# Designing a minibinder against a pyridoxamine 5'-phosphate oxidase-like protein

The target is a pyridoxamine 5'-phosphate oxidase N-terminal domain-containing protein from Weissella.

Target sequence: MTKLTEYVAAAQHMMVLGTAVDEQPSVRVVGFAQDAKAENIFYVVSAPKTPKLAQIQHNKQVAFVTFPGPGGKRISTNQARASVSSKTWPEIAPLFADSEGFKQGHPHPEDEVIIEIQAASLLLDSFVEPAEVISY

Starting binder: MSLEEIRELFVELAREVAKAKGLKIKVEEDDDNNEVTIRFPGVGTASINLRQLFGASPEEVLAAIATLLGALLGPFPAEIISSFYKRFKDAFS

Computed backbone of the complex, before any changes:
Amino acid sequence: MTKLTEYVAAAQHMMVLGTAVDEQPSVRVVGFAQDAKAENIFYVVSAPKTPKLAQIQHNKQVAFVTFPGPGGKRISTNQARASVSSKTWPEIAPLFADSEGFKQGHPHPEDEVIIEIQAASLLLDSFVEPAEVISY
Amino acid sequence: MSLEEIRELFVELAREVAKAKGLKIKVEEDDDNNEVTIRFPGVGTASINLRQLFGASPEEVLAAIATLLGALLGPFPAEIISSFYKRFKDAFS
């Protein structure tokens, strides 16, 4: 298990996602999953017609921090871009299979929009080991 | 926790943090999407989808809300979190 894989698992599919329009930031809790192959790609499922979708379409620059896990392990970035993914729900559904919070929050995910986040860098930080920056 | 309990915790904690930082707030609700947004004029917004936290423990919900508000507003007194937890411990158990 790589360090990144461990930190993704520690987040338990939860992050705070930040967007900004006209220099005003907005944050929200979202469920997420990492792509099966590209370690710097993350998916968030969102109901259509939400403020976060409009904000991302206006400004693709996003930031996130995952919920801290054991030892304070978390992933963060402010070097990421979000867009509406060309992926379909069946293609990404397996990535969310072990998230009870996702199932409760998204009873009909096939009717929602998939946001794809591509990170140019990830900071892996904790209270128990040295920080690491991964660039892509 | 129920959707109503999560909503009340979010709004009440946000009001306490705003009071501590001298900020005003506006609460906006989207019942169709079970989303609550708190706007801090001149600062930004924080929102949650109540269904994403439905069924979570009070400790998990409190941690999520504190993480969210801290991400937007920066640090705030730990006493607010511990006081809030003590007040609601039996109601959440």
């Amino acid at each position: 298990m790589t360090k990144l894989t461990e930190y993704v698992a520690a987040a338990q599919h939860m992050m705070v996602l930040g967007t900004a329009v006209d220099e005003q930031p907005s944050v929200r809790v979202v469920g997420f999953a990492q792509d099966a192959k590209a370690e710097n790609i993350f998916y968030v499922v969102s109901a259509p017609k939400t403020p976060k979708l409009a904000q991302i379409q206006h400004n693709k620059q996003v930031a996130f921090v995952t919920f801290p896990g054991p030892g304070g392990k978390r992933i963060s970035t402010n070097q990421a871009r979000a867009s509406v993914s060309s992926k379909t729900w069946p293609e990404i559904a397996p990535l969310f299979a072990d998230s009870e919070g996702f199932k409760q929050g998204h009873p009909h995910p096939e009717d929602e929009v998939i946001i794809e986040i591509q990170a140019a860098s990830l900071l892996l930080d904790s209270f128990v080991e040295p920080a690491e920056v991964i660039s892509y | 926790m129920s959707l109503e309990e999560i909503r009340e915790l979010f709004v009440e904690l946000a009001r306490e943090v705003a009071k501590a930082k001298g900020l005003k707030i506006k609460v906006e609700e989207d019942d169709d999407n079970n989303e609550v947004t708190i706007r801090f004029p001149g600062v930004g917004t924080a929102s949650i989808n109540l269904r994403q936290l439905f069924g979570a423990s009070p400790e998990e919900v409190l941690a999520a809300i504190a993480t969210l508000l801290g991400a937007l507003l920066g640090p705030f007194p730990a006493e607010i979190i511990s006081s809030f937890y003590k007040r609601f411990k039996d109601a959440f158990s």

All structures and mutational effects described here come from computation, not from experiment.

## 1. S47D and R51L

Binder S47, in strand 3, forms backbone hydrogen bonds with target V27 and V29 and lies against target R28. Binder loop residue R51 hydrogen-bonds to the backbone of target Q104 and touches target G105.

The mutant comes out behind in the prediction, with no reliable binding mode. Aspartate might seem a good partner for arginine, but it favors strands poorly and may weaken the pairing. Its effect cannot be separated from that of R51L.

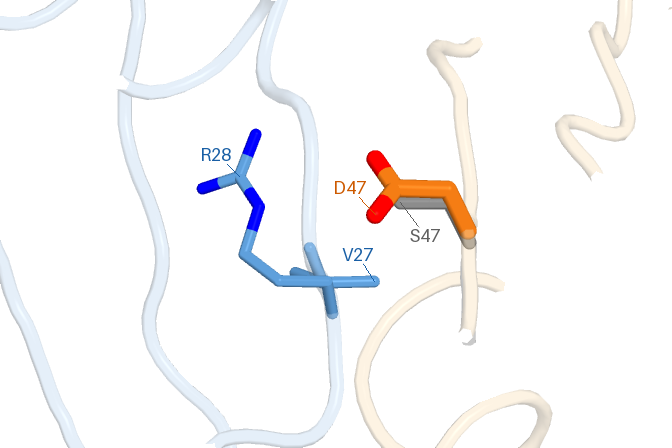
S47D beside target V27 and R28, with the old side chain gray, the new one orange and target residues blue. In every panel, a dashed line is a polar contact in that particular model; only those that persist from model to model count as bonds in the text.

## 2. E60Y, A78P and I80F

Binder E60 in helix 2, and A78 and I80 in helix 3, make no consistent contact with the target.

Predicted affinity is lower, and the placement becomes uncertain. Lost contacts cannot explain this, though proline or a bulkier side chain could disturb helix 3. The starting design remains the parent sequence.

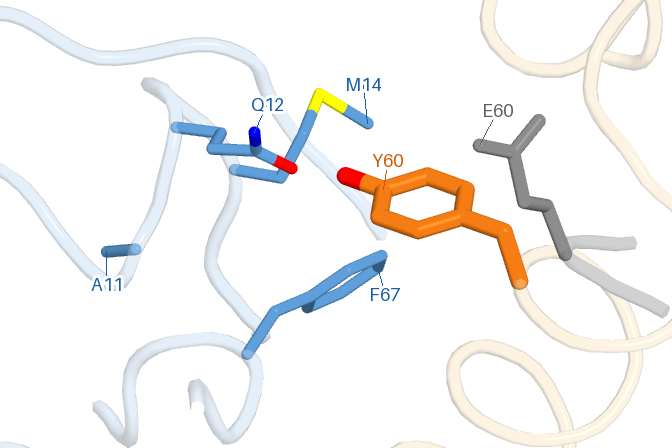
E60Y with target A11, Q12, M14 and F67.

## 3. S47M, A56F and E60F

Binder S47 pairs with the target strand, while A56, in a loop, and E60 have no lasting partners.

This combination is predicted to improve binding and becomes the parent sequence. M47 preserves the pairing, F56 grazes target G101, and F60 rests against target F67. The added nonpolar contact probably outweighs the hydrogen bonds lost from binder T45 to target S26 and binder R51 to target Q104.

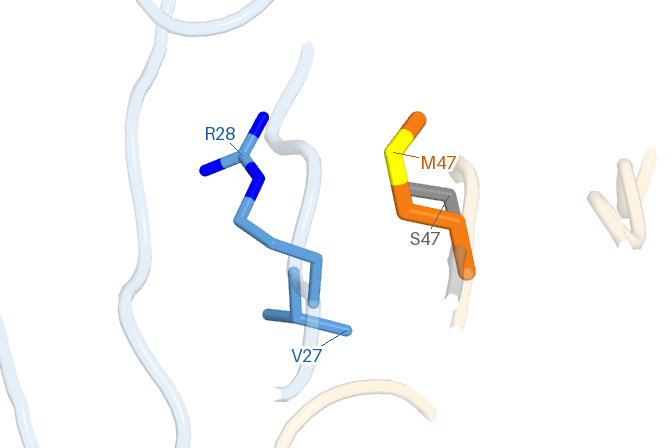
S47M with target V27 and R28.

## 4. R51F, L53F and A64W

In the binder's loop, R51 brushes target G101, Q104, G105 and P107, and L53 brushes target M14 and F67. Binder A64, in helix 2, meets target F67.

The mutant is computed to be strongly unfavorable and is dropped. No dependable complex emerges, perhaps because the large rings crowd the interface.

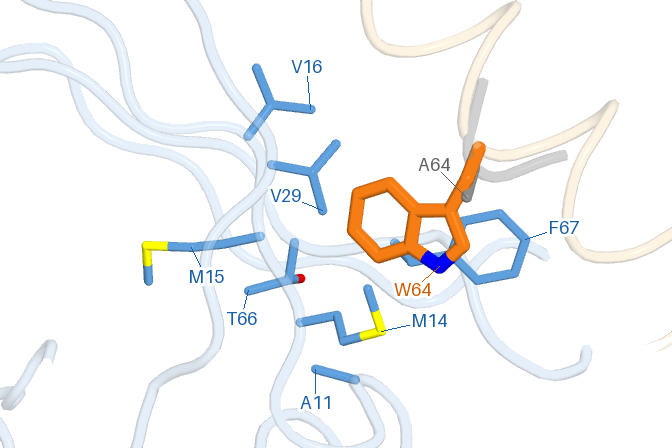
A64W among target A11, M14, M15, V16, V29, T66 and F67.

## 5. Q52L

Binder loop residue Q52 lies against target V30.

Predicted affinity is higher, and the mutation is kept. L52 touches target M14 and V29 as well as V30. Leucine likely suits this hydrophobic patch better than a polar amide, and as the only mutation it earns the credit.

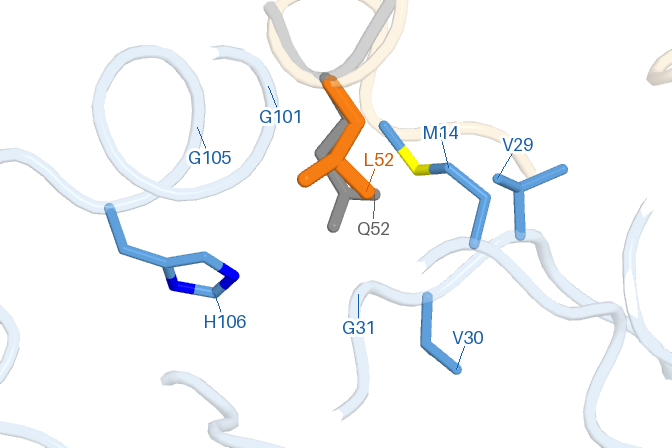
Q52L with target M14, V29, V30, G31, G101, G105 and H106.

## 6. F56E and A64V

Binder F56 now sits against target M14 and G101, and binder A64 against target F67.

The pair is predicted to impair binding and is discarded. V64 still reaches target F67, but E56 loses its partners. Binder F60 also leaves target F67, while binder T67 gains contact with it. Trading a ring for a charge beside methionine is a plausible cause.

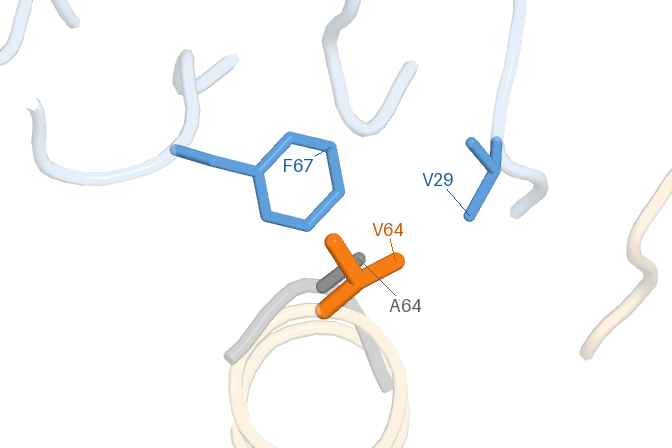
A64V with target V29 and F67.

## 7. G42D, L52I and L68I

Binder G42, in a loop, skims target Q24, and L52 covers target M14, V29 and V30. Binder L68, in helix 2, lies across target V16, V27, R28 and V29.

The mutant falls far behind in the prediction and has no well-defined orientation. Isoleucine branches closer to the backbone than leucine and may fit these sites poorly, or the loop may need its glycine.

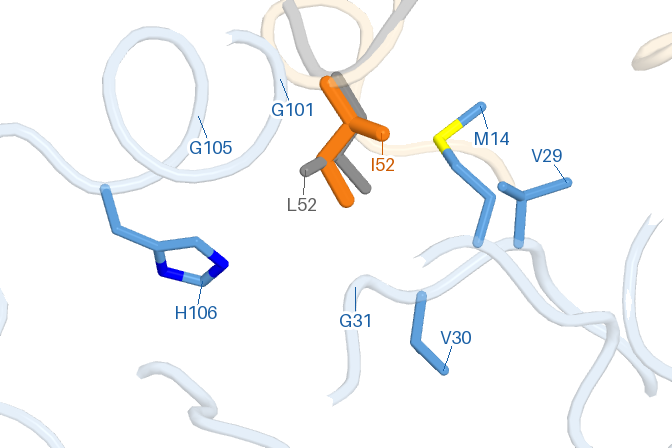
L52I with target M14, V29, V30, G31, G101, G105 and H106.

## 8. A46L

Binder A46, in strand 3, makes only glancing contact with target V27.

This mutation alone is predicted to be severely damaging, leaving the docking unresolved. Position 46 lies between the residues that pair with the target strand, so a larger side chain probably pushes that pairing out of line.

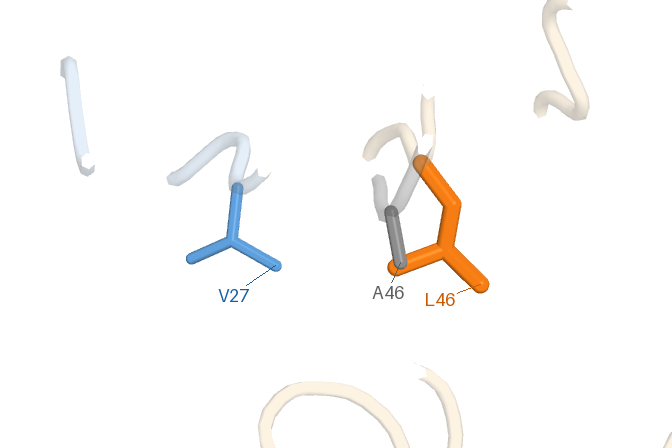
A46L beside target V27.

## 9. F56A and L68V

Binder F56 contacts target M14 and G101, and L68 spans target V16 and V27 through V29.

Predicted affinity is much lower, with no trustworthy arrangement of the chains. Both side chains shrink, presumably leaving hydrophobic surface uncovered. The parent sequence is still mutant 5.

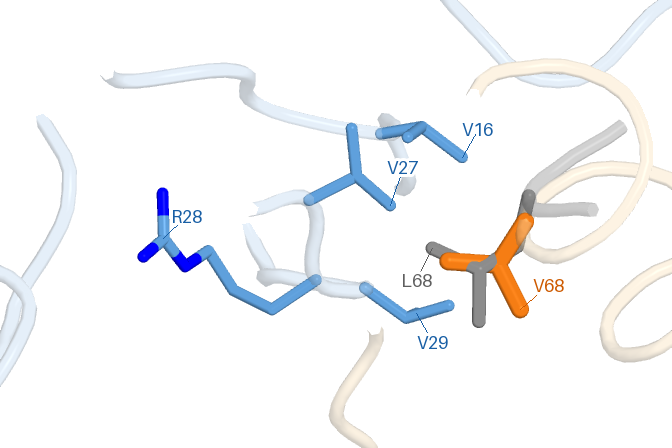
L68V with target V16, V27, R28 and V29.

## 10. A64M and L68K

Both positions lie in binder helix 2, A64 against target F67 and L68 against the target's valine-rich strands.

The result is computed to be highly unfavorable, and the binder finds no convincing position. Lysine is the likelier culprit, since it would put a charge among valines and beside target R28.

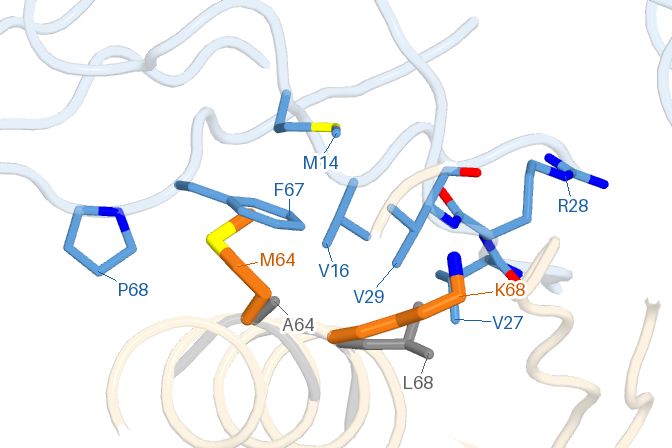
L68K and A64M, overlaid on the parent's pose, with target M14, V16, V27, R28, V29, F67 and P68.

## 11. M47S and A64M

Binder M47 pairs with the target strand and leans on target R28, while binder A64 touches only target F67.

The mutant comes out ahead in the prediction, and both mutations are carried forward. S47 gives up the R28 contact but keeps the pairing, and binder T45 regains its hydrogen bond to target S26. M64 reaches target V29 as well as F67, probably filling space that alanine leaves empty. This also points to L68K as the problem in mutant 10.

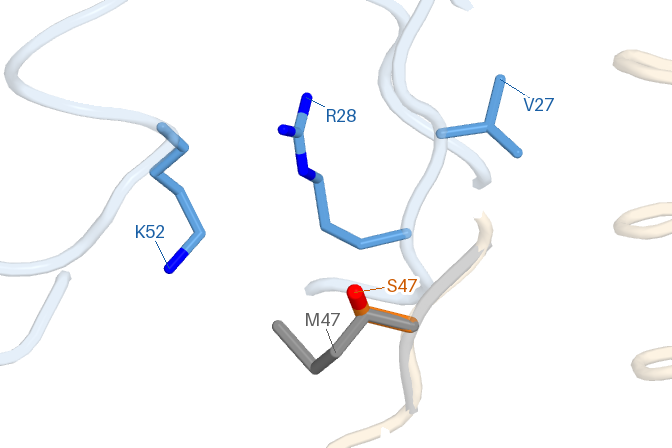
M47S with target V27, R28 and K52.

## 12. N33R and P41I

Neither N33 nor P41, both in binder loops, holds a regular contact with the target.

The pair is predicted to be advantageous and joins the parent sequence. R33 only brushes target A47 and T50, and I41 stays clear, so the contacts do not explain the gain.

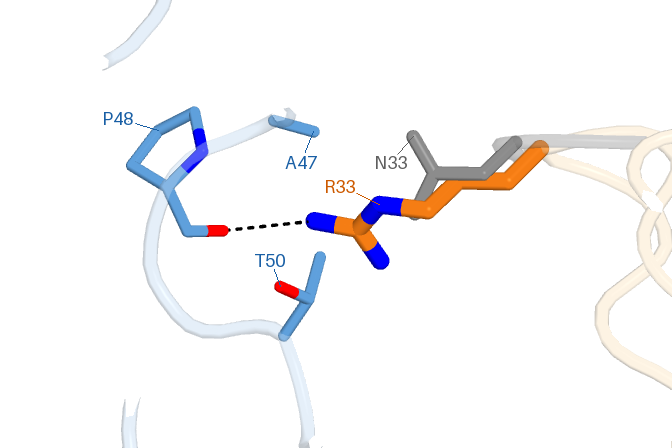
N33R with target A47, P48 and T50.

## 13. L52W and L68N

Binder L52 touches target M14, V29, V30 and G105, while L68 covers target V16 and V27 through V29.

These mutations are predicted to impair binding greatly and are rejected. No credible complex forms. Tryptophan may be too large for its site, and asparagine too short and polar.

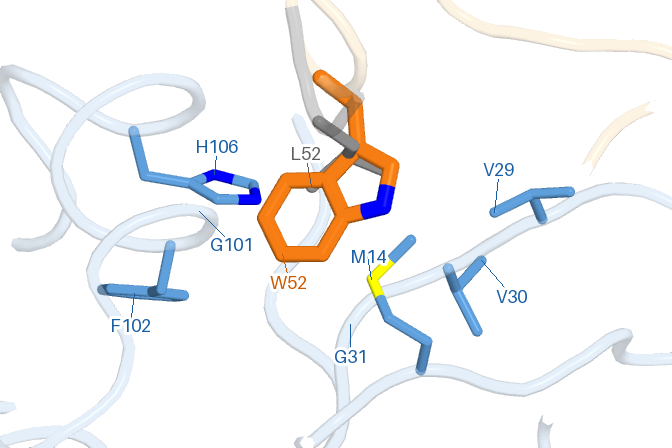
L52W with target M14, V29, V30, G31, G101, F102 and H106.

## 14. D32E and R51L

Binder loop residue D32 has no persistent partner. Binder R51 now hydrogen-bonds to target Q104 through both backbone and side chain.

Predicted affinity is higher, and this becomes the parent sequence. E32 makes no steady contact, and L51 keeps the backbone bond. Binder F60 gains target Q12 and M14, and binder T67 gains target V65, suggesting that helix 2 settles closer. In hindsight, S47D is the more probable liability in mutant 1.

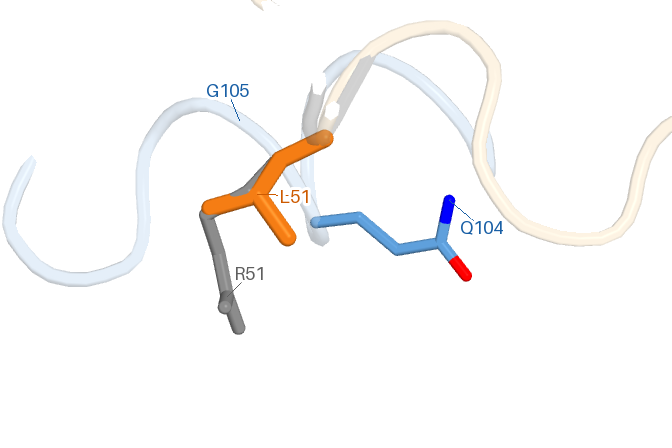
R51L with target Q104 and G105.

## 15. A63S and M64A

In binder helix 2, A63 touches target F67, and M64 contacts target M15, V29 and F67.

The computed effect is very unfavorable, so neither mutation stays. S63 merely grazes target P68, A64 retains only target F67, and the contacts just gained by binder F60 and T67 vanish. The helix seems to need nonpolar support here.

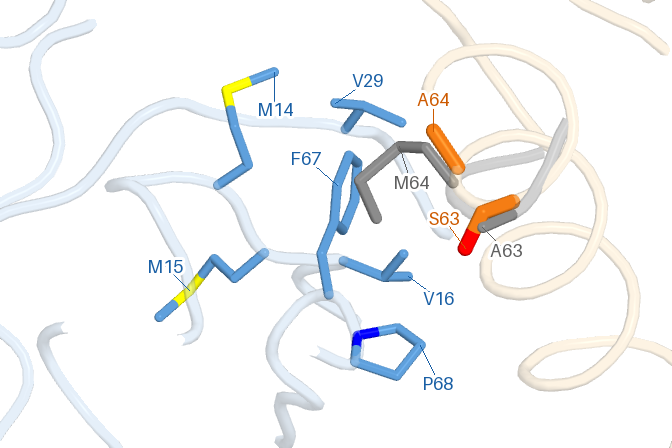
M64A and A63S with target M14, M15, V16, V29, F67 and P68.

## 16. L51R and M64A

Binder L51 bonds to target Q104 through its backbone, and M64 bridges target M15, V29 and F67.

The mutant comes out behind in the prediction. R51 adds contact with target Q104, and binder N49 hydrogen-bonds to the backbone of target G105. However, A64 loses target M15 and V29, and binder F56, F60 and A63 lose target G101, Q12 and F67, respectively. The polar gains apparently cannot replace the lost packing.

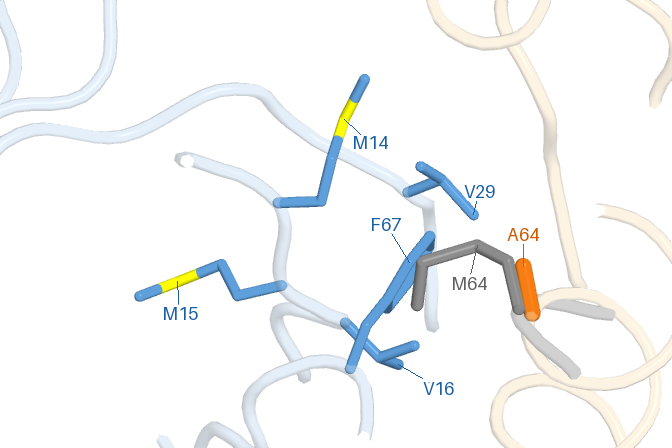
M64A with target M14, M15, V16, V29 and F67.

## What the predictions favor

The best design is mutant 14, carrying D32E, N33R, P41I, R51L, Q52L, A56F, E60F and A64M. It is predicted to bind far better than the start, with a confidently modelled interface.

Final binder: MSLEEIRELFVELAREVAKAKGLKIKVEEDDERNEVTIRFIGVGTASINLLLLFGFSPEFVLAMIATLLGALLGPFPAEIISSFYKRFKDAFS

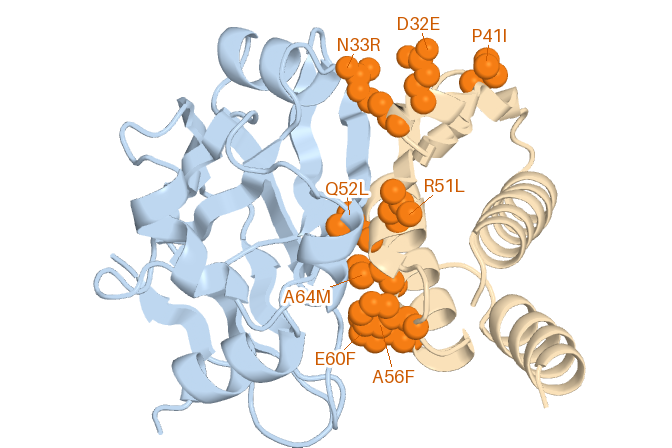
The final complex, with the target pale blue, the binder pale orange and side chains that differ from the start as orange spheres.

The predictions favor a binder strand paired with target P25, V27 and V29, using threonine at 45 to hydrogen-bond to target S26, a small residue at 46, and serine or methionine at 47. Binder positions 51 and 54 hold target Q104 through backbone hydrogen bonds, so 51 needs no charge.

Around this pairing, the target appears to want well-fitted hydrophobic side chains. Binder I48, L52, L68 and L72 cover the surface formed by target V16, P25, V27, V29 and V30. Phenylalanines at 56 and 60, alanine at 63 and methionine at 64 serve the patch around target M14 and F67.

The clearest thing to avoid is bulk at binder position 46. Replacing L52 or L68, putting aspartate at 47, removing the ring at 56 and shortening M64 also look unfavorable, although each was tested only alongside other mutations.